The target is a DNA-binding protein from Bacillales, possibly a single domain of it: MQKLNLQFIKTRRIQLDKTLQETAECLGMKNASTYMKYENGIYAFKADHLPLLARTLNCMITDFFTSDVAETAI

The starting binder is a nanobody, numbered sequentially along its chain: QVQLQESGGGLVQAGGSLTLSCAVSGLTSSILRMGWFRQAPGKEREFVAAIGWTSGRTYYTDSVKGRFTISRDNAKNTVFLQMNSLKPEDTAVYYCAALLSDSVGRGFEPEDYAYWGQGTQVTVSS

The predicted pose of the binder on its target:
């Protein structure tokens, strides 16, 4: 199962000089605090968010999915 | 911790020019934008200009467009505000401020900025 790479999303937003509020508005969210909860993993992004987010962050939807194969050491 | 130190303020005649500097130190990796605000006597602190820390994208309030230029030295952690064609209404204390990457504001209000310098006085005589 591929997981959404929240660190990539955050890093890309910052590289593009986008505030939490600007990004929230692009996704049709009223408040920056709502988007921040998605970006921090408190809320799970919905499938409907991803096309808008990719356009907002000038990247491909597939860029959000990296294999999270890092294992916790015993 | 981000530390900000303004310099370059002073007295100048209307039509003159002045360059403000803001030295930035500390944990700069958390900065999204650097901004300049000003506060005239009896008024609230207002947005003047901002520059994206990484992107270099610039923002200006309407009253300073074409007269003021914000810039950043890529080799140094210093932000500049070049002020040309100064008017008496530009008289204020000018503050540099840091907008962090986790700010919930749009970056145009003082409340959006986490770190502030002490301010430098700019006085424009007629």
């Amino acid at each position: 199962m591929q997981k959404l790479n929240l660190q990539f999303i955050k890093t890309r937003r910052i590289q593009l000089d986008k505030t939490l509020q600007e990004t929230a508005e692009c996704l049709g969210m009223k408040n920056a605090s709502t988007y921040m909860k998605y970006e921090n993993g408190i809320y799970a992004f919905k499938a409907d968010h991803l096309p808008l987010l990719a356009r907002t962050l000038n990247c491909m939807i597939t860029d959000f999915f990296t294999s999270d194969v890092a294992e916790t050491a015993i | 911790q981000v530390q900000l130190q303004e310099s370059g303020g002073g007295l100048v005649q209307a039509g003159g020019s002045l360059t403000l500097s803001c030295a930035v130190s500390g944990l700069t990796s958390s900065i999204l934008r650097m901004g300049w605000f000003r506060q005239a006597p009896g008024k609230e602190r207002e947005f003047v200009a901002a520059i994206g820390w990484t992107s270099g994208r610039t923002y200006y309030t309407d009253s300073v467009k074409g007269r003021f230029t914000i810039s950043r030295d890529n080799a140094k952690n210093t932000v500049f505000l070049q002020m040309n064609s100064l008017k008496p209404e530009d008289t204020a204390v000018y503050y540099c401020a840091a907008l962090l990457s986790d700010s919930v504001g749009r970056g145009f209000e003082p409340e959006d900025y986490a770190y502030w310098g002490q301010g430098t006085q700019v006085t424009v005589s007629s």

The structures and binding effects described here may be plausible, but all are computed predictions and none is measured.

The first design makes the edit G105Y in the binder's CDR3 loop, and it weakens predicted affinity for the target. A flexible glycine gives way to a bulky aromatic residue. Neither version can be placed reliably on the target, so contacts cannot explain the difference. The starting nanobody remains the running best.

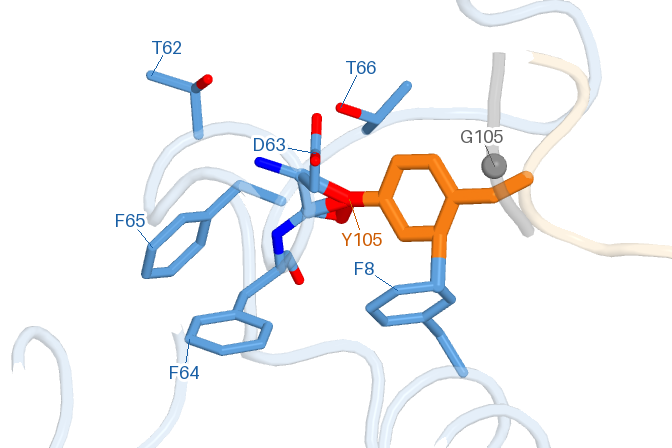
G105Y, with the old binder laid onto the new pose, the old residue in gray, the new one in orange, and target Phe8 and Thr62 to Thr66 in blue. Each close-up shows one of several predicted models, with close polar atoms joined by dashes; the description keeps to bonds found in a majority of the models.

For R106K, also in CDR3, the predicted outcome is a gain of affinity. With arginine here, the binder has no dependable position on the target. With lysine it settles into place, and Lys106 lies against target Gln21 and forms a salt bridge with target Glu25. Both side chains are positive, so the advantage presumably comes from shape, perhaps from lysine's smaller tip. This design becomes the running best.

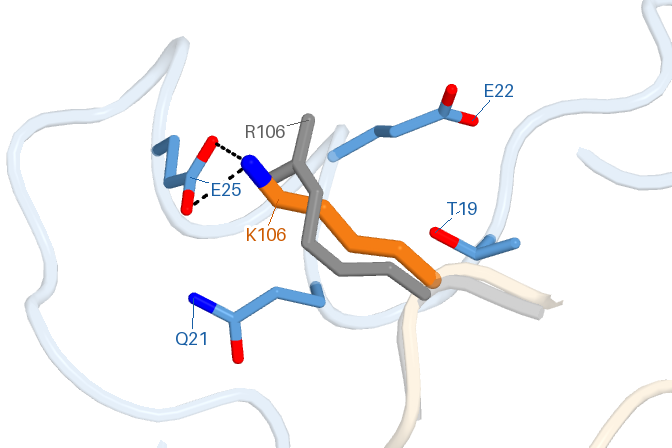
R106K beside target Thr19, Gln21, Glu22 and Glu25.

Once R33Y/S101V is made, the modelled interaction is severely undermined. In the running best, Arg33 of CDR1 rests against target Asp17, hydrogen bonds to its backbone, and forms salt bridges with both Asp17 and Glu22. Ser101 of CDR3 makes a backbone hydrogen bond to target Arg13 and touches target Ile14. The edited binder has no well-defined pose. Losing the positive charge is a plausible cause, but this design alone cannot separate the two edits.

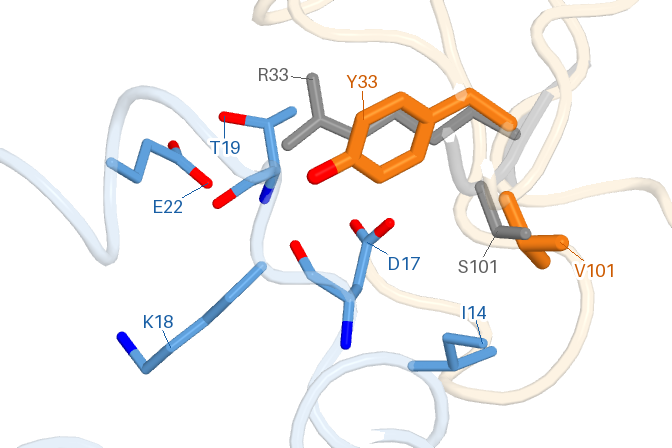
R33Y/S101V laid onto the earlier pose, with target Ile14, Asp17, Lys18, Thr19 and Glu22.

With G105R, the binder is predicted to hold the target far less firmly. Gly105 only grazes target Thr19 and Gln21, yet with arginine in its place the binding arrangement becomes uncertain. Glycine can adopt backbone angles that other residues disfavor, so its value may lie in shaping CDR3 next to Lys106.

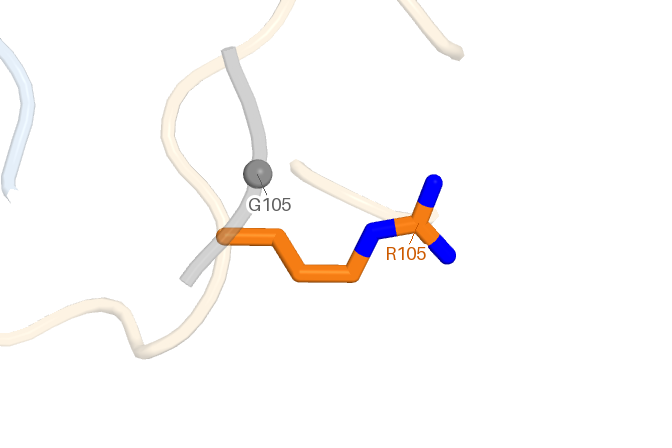
G105R laid onto the earlier pose, with no target residue close enough to be drawn.

If L99A is applied to CDR3, binding is expected to go down sharply. Leu99 has only marginal contact with target Thr19, but trimming it to alanine leaves the binder without a reliable placement. That contact hardly accounts for so large a loss. The leucine may instead support the binder's own loops, holding other residues where they can reach the target.

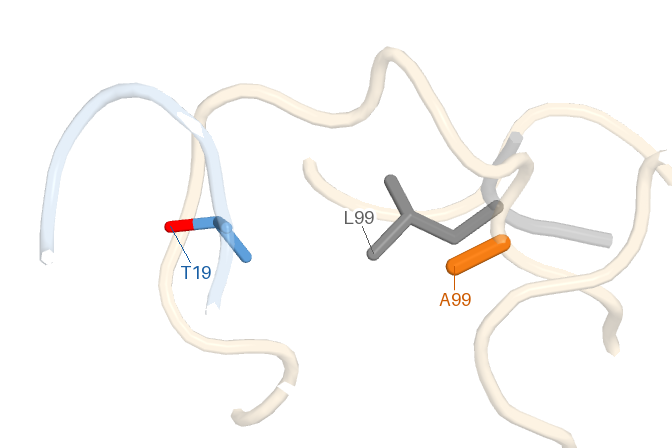
L99A near target Thr19.

On its own, R33Y greatly weakens predicted affinity. Arg33 pairs with the acidic side chains of target Asp17 and Glu22, whereas the tyrosine variant finds no convincing pose. Tyrosine can pack and donate a hydrogen bond, but it is neutral and cannot replace those salt bridges. This edit is therefore enough to cause a loss like that of R33Y/S101V, and the effect of S101V remains unknown.

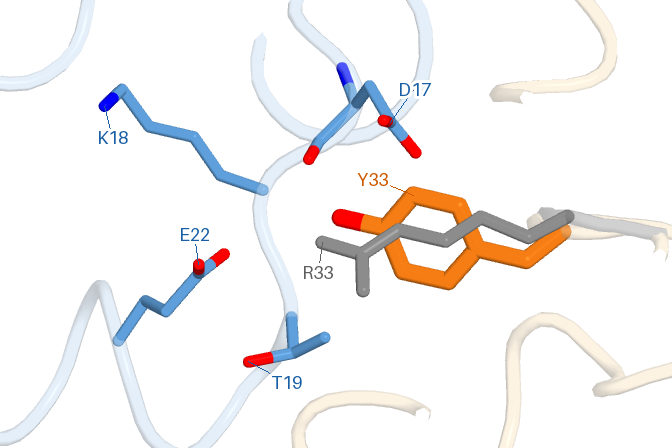
R33Y laid onto the earlier pose, with target Asp17, Lys18, Thr19 and Glu22.

For L32Y, in CDR1, the predicted outcome is a large loss of affinity. Leu32 nestles against target Ile14, Asp17 and Thr19, where it can meet the nonpolar parts of a chemically mixed surface. With tyrosine, the complex is no longer well defined. A longer, rigid side chain ending in a hydroxyl may fit this space poorly.

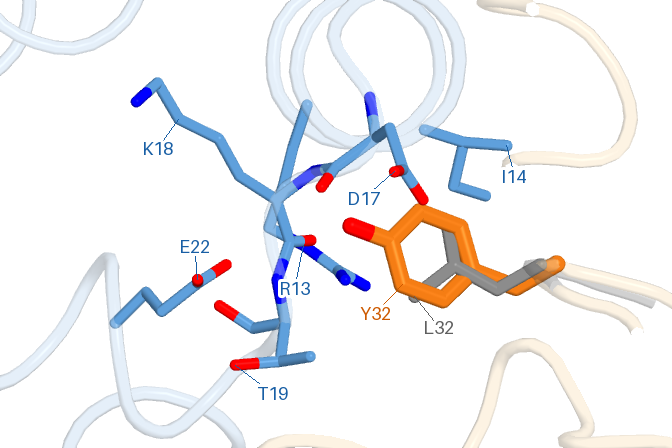
L32Y laid onto the earlier pose, among target residues including Ile14, Asp17 and Thr19.

Once L32E is made, the computed interaction is badly undermined. Leucine's fit against target Ile14, Asp17 and Thr19 gives way to an uncertain placement. Glutamate is much nearer to leucine in size than tyrosine is, but it would bring a negative charge close to target Asp17. Repulsion and the cost of burying a charge are both likely contributors.

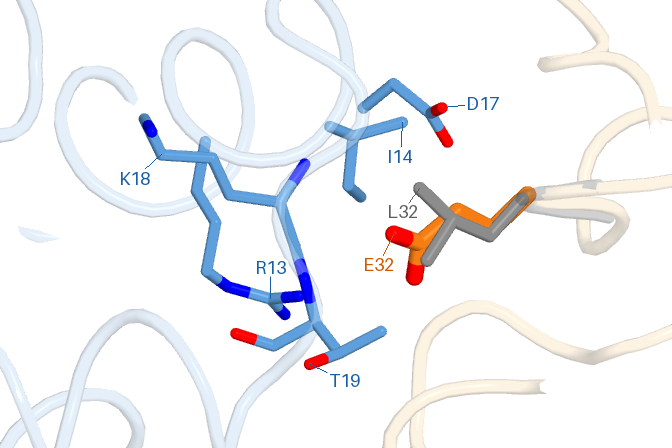
L32E laid onto the earlier pose, with target Arg13, Ile14, Asp17, Lys18 and Thr19.

With L32G, the binder is expected to hold the target much less firmly. Glycine removes the side chain that meets target Ile14, Asp17 and Thr19, and again no trustworthy pose emerges. Crowding and charge cannot be blamed here, which suggests that leucine's hydrophobic packing is useful in its own right.

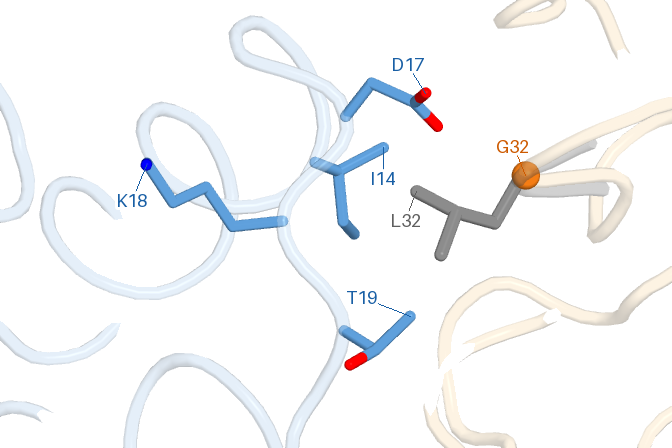
L32G beside target Ile14, Asp17, Lys18 and Thr19.

If V104I/G105T is applied to CDR3, predicted binding goes down. Beforehand, Val104 sits against target Ala32, and Gly105 brushes target Thr19 and Gln21. Afterward, the binder's position is too uncertain to assign contacts. Isoleucine adds just one carbon, while threonine puts a branched side chain on a previously flexible backbone. A cost at position 105 would agree with the earlier designs, but either edit could be responsible.

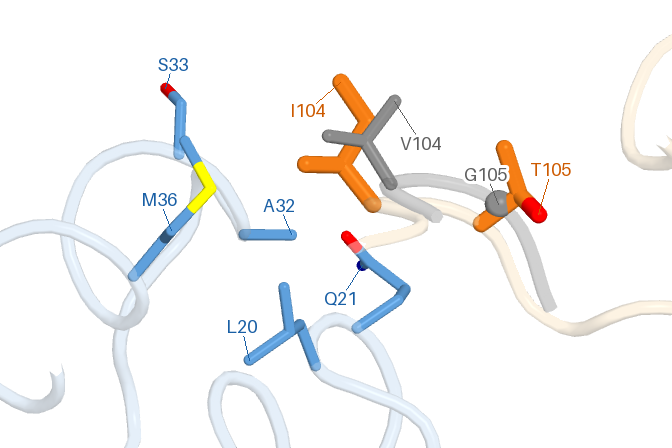
V104I/G105T with target Leu20, Gln21, Ala32, Ser33 and Met36.

The pair M34I/S101T improves predicted affinity for the target. Binder residue 34, in CDR1, makes no consistent target contact as either methionine or isoleucine. Thr101 does what Ser101 does, keeping the backbone hydrogen bond to target Arg13 and the contact with target Ile14. The contacts thus leave the gain unexplained. Better internal packing or a steadier CDR3 is possible, but neither edit can be credited alone. Both join R106K in the running best.

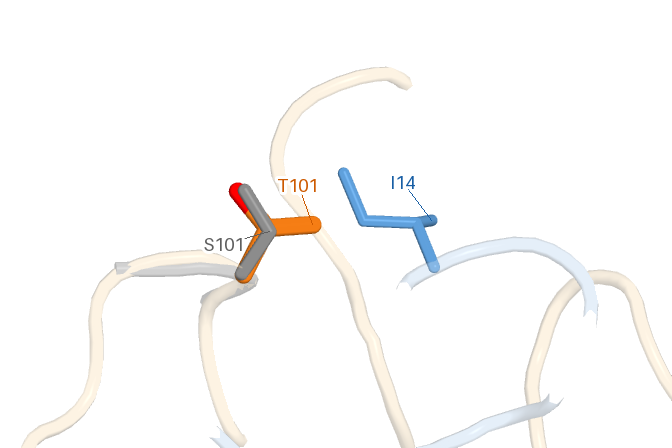
S101T next to target Ile14.

For L32F, the predicted outcome is a loss of affinity. Phe32 keeps leucine's contacts with target Ile14, Asp17 and Thr19 and also reaches Lys18. However, the binder shifts: its Arg33 no longer rests against target Asp17, and its Thr101 loses the backbone hydrogen bond to target Arg13. The ring seems to be accommodated at the expense of nearby interactions, so an added contact has to be weighed against changes across the whole interface.

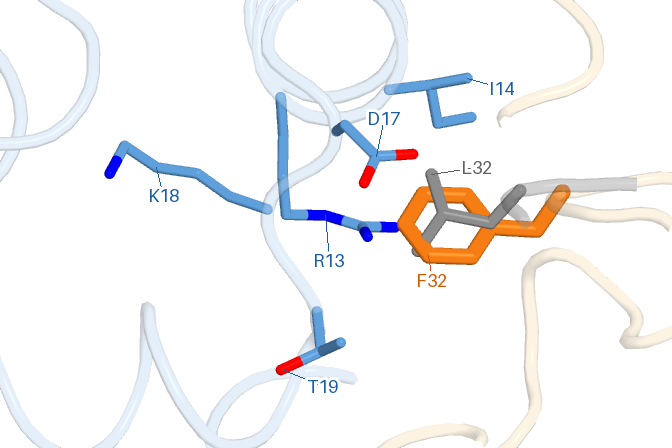
L32F among target Arg13, Ile14, Asp17, Lys18 and Thr19.

Once V104Y is made, the modelled interaction is greatly strengthened. Val104 reaches only target Ala32, whereas Tyr104 spreads across target Leu20, Ala32, Ser33 and Met36. These helical residues form a largely nonpolar patch, and a broad aromatic ring probably buries surface that valine is too short to cover. Compare binder position 32, where the same side chain is disfavored: the value of bulk depends on the surface it faces. V104Y is carried forward in the new running best.

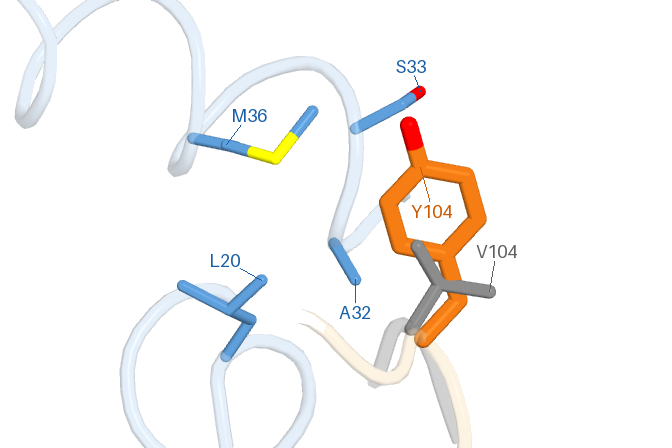
V104Y with target Leu20, Ala32, Ser33 and Met36.

With G105E, the binder is predicted to grip the target far less firmly. Glycine's light touch on target Thr19 and Gln21 is replaced by a poorly defined complex, even with Tyr104 present. Aromatic, positive and negative replacements have now each lowered predicted binding. A need for glycine's small size or backbone freedom fits that pattern better than any explanation based on charge.

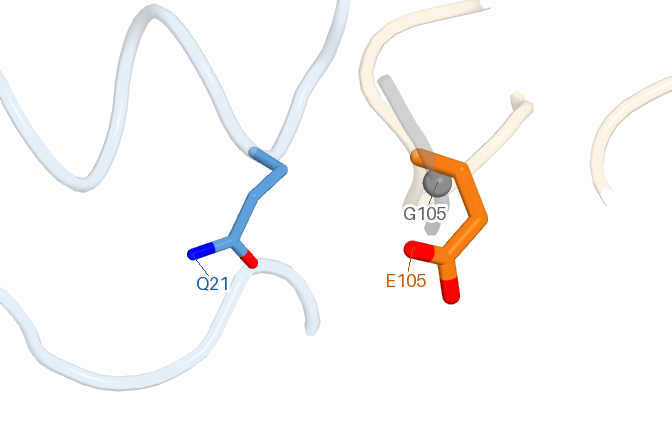
G105E near target Gln21.

If R57Q is applied to CDR2, binding is expected to stay about flat. Arginine and glutamine both just skim target Leu16 and Asp17. Although Arg57 is near an acidic residue, it forms no salt bridge, which may be why its charge is dispensable while that of binder Arg33 appears important. The running best keeps Arg57.

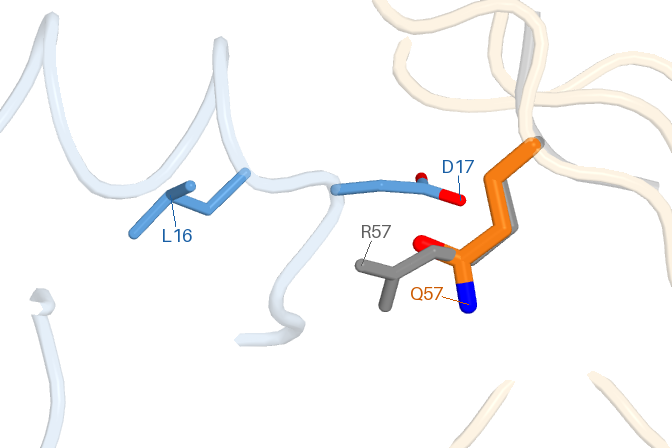
R57Q beside target Leu16 and Asp17.

The edit K106S weakens predicted affinity for the target. Lys106 lies along target Gln21 and pairs with target Glu25. Ser106 makes a backbone hydrogen bond to Gln21 instead, but it is short and uncharged. The new bond apparently does not make up for the lost packing and salt bridge, and lysine stays.

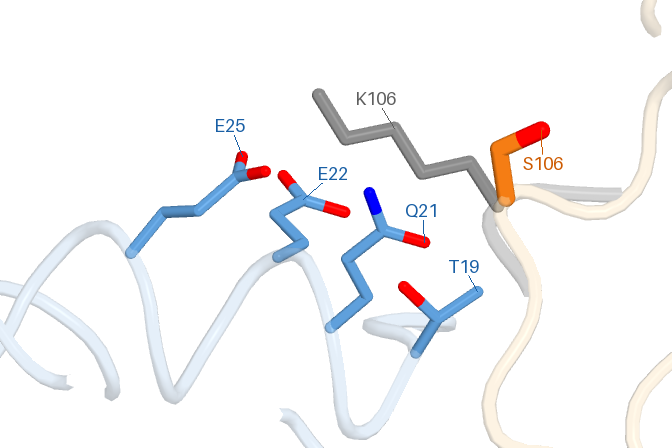
K106S with target Thr19, Gln21, Glu22 and Glu25.

For S103Y, in CDR3, the predicted outcome is a large loss of affinity. Tyr103, like serine, makes only glancing contact with target Leu20, and binder Gly105 even gains a backbone hydrogen bond to target Thr19. These contacts do not explain the loss. One possibility is that the ring strains the loop without finding any surface to cover. The edit is not kept.

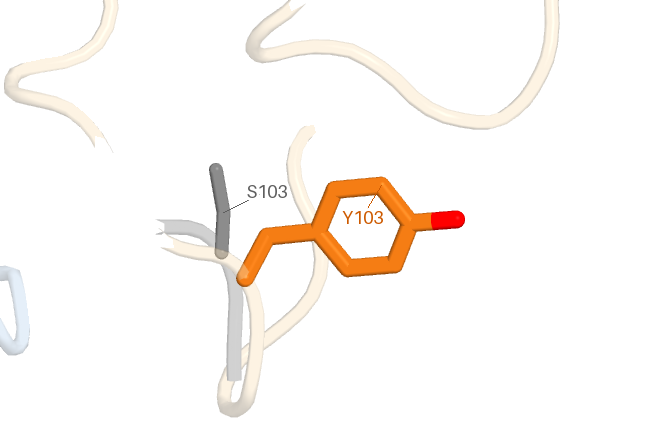
S103Y, with no target residue close enough to be drawn.

The best design overall is M34I/S101T/V104Y/R106K: QVQLQESGGGLVQAGGSLTLSCAVSGLTSSILRIGWFRQAPGKEREFVAAIGWTSGRTYYTDSVKGRFTISRDNAKNTVFLQMNSLKPEDTAVYYCAALLTDSYGKGFEPEDYAYWGQGTQVTVSS

It is predicted to bind far better than the starting nanobody, although confidence in its modelled interface is only moderate.

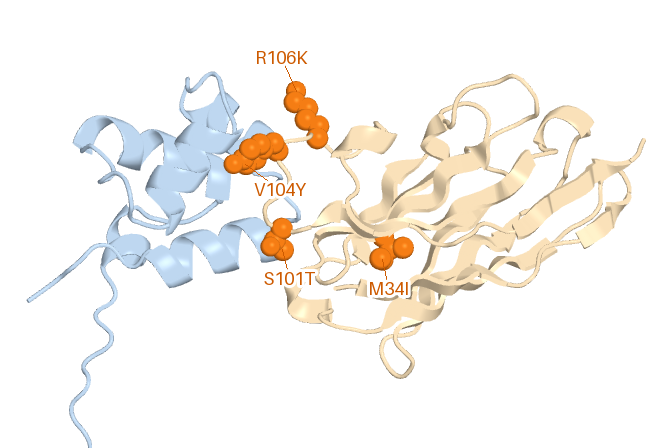
The whole final complex, with the target in pale blue, the binder in pale orange, and the side chains of M34I/S101T/V104Y/R106K as orange spheres.

The predictions favor a binder that meets this target's acidic residues with well-placed positive charges. Binder Arg33 pairs with target Asp17 and Glu22, and binder Lys106, preferred over both arginine and serine, pairs with target Glu25. Tyr59 in CDR2 also lies against target Asp17 and hydrogen bonds to it, though no edit tests its importance.

Around these charges, the predictions favor side chains sized to each patch: a leucine at binder position 32 against target Ile14, Asp17 and Thr19, and a broad tyrosine at 104 over target Leu20, Ala32, Ser33 and Met36. A small residue at binder position 101 touches target Ile14 and makes a backbone hydrogen bond to target Arg13, with threonine favored when it comes together with binder Ile34.

Binder position 57 tolerates glutamine, but light contact does not always mean freedom to change, and Leu99, Ser103 and Gly105 are best retained. The edits to avoid, by these predictions, are those that remove the positive charge at 33 or 106, put an aromatic, acidic or glycine residue at 32, shorten Leu99, place a bulky ring at 103, or add a side chain at 105.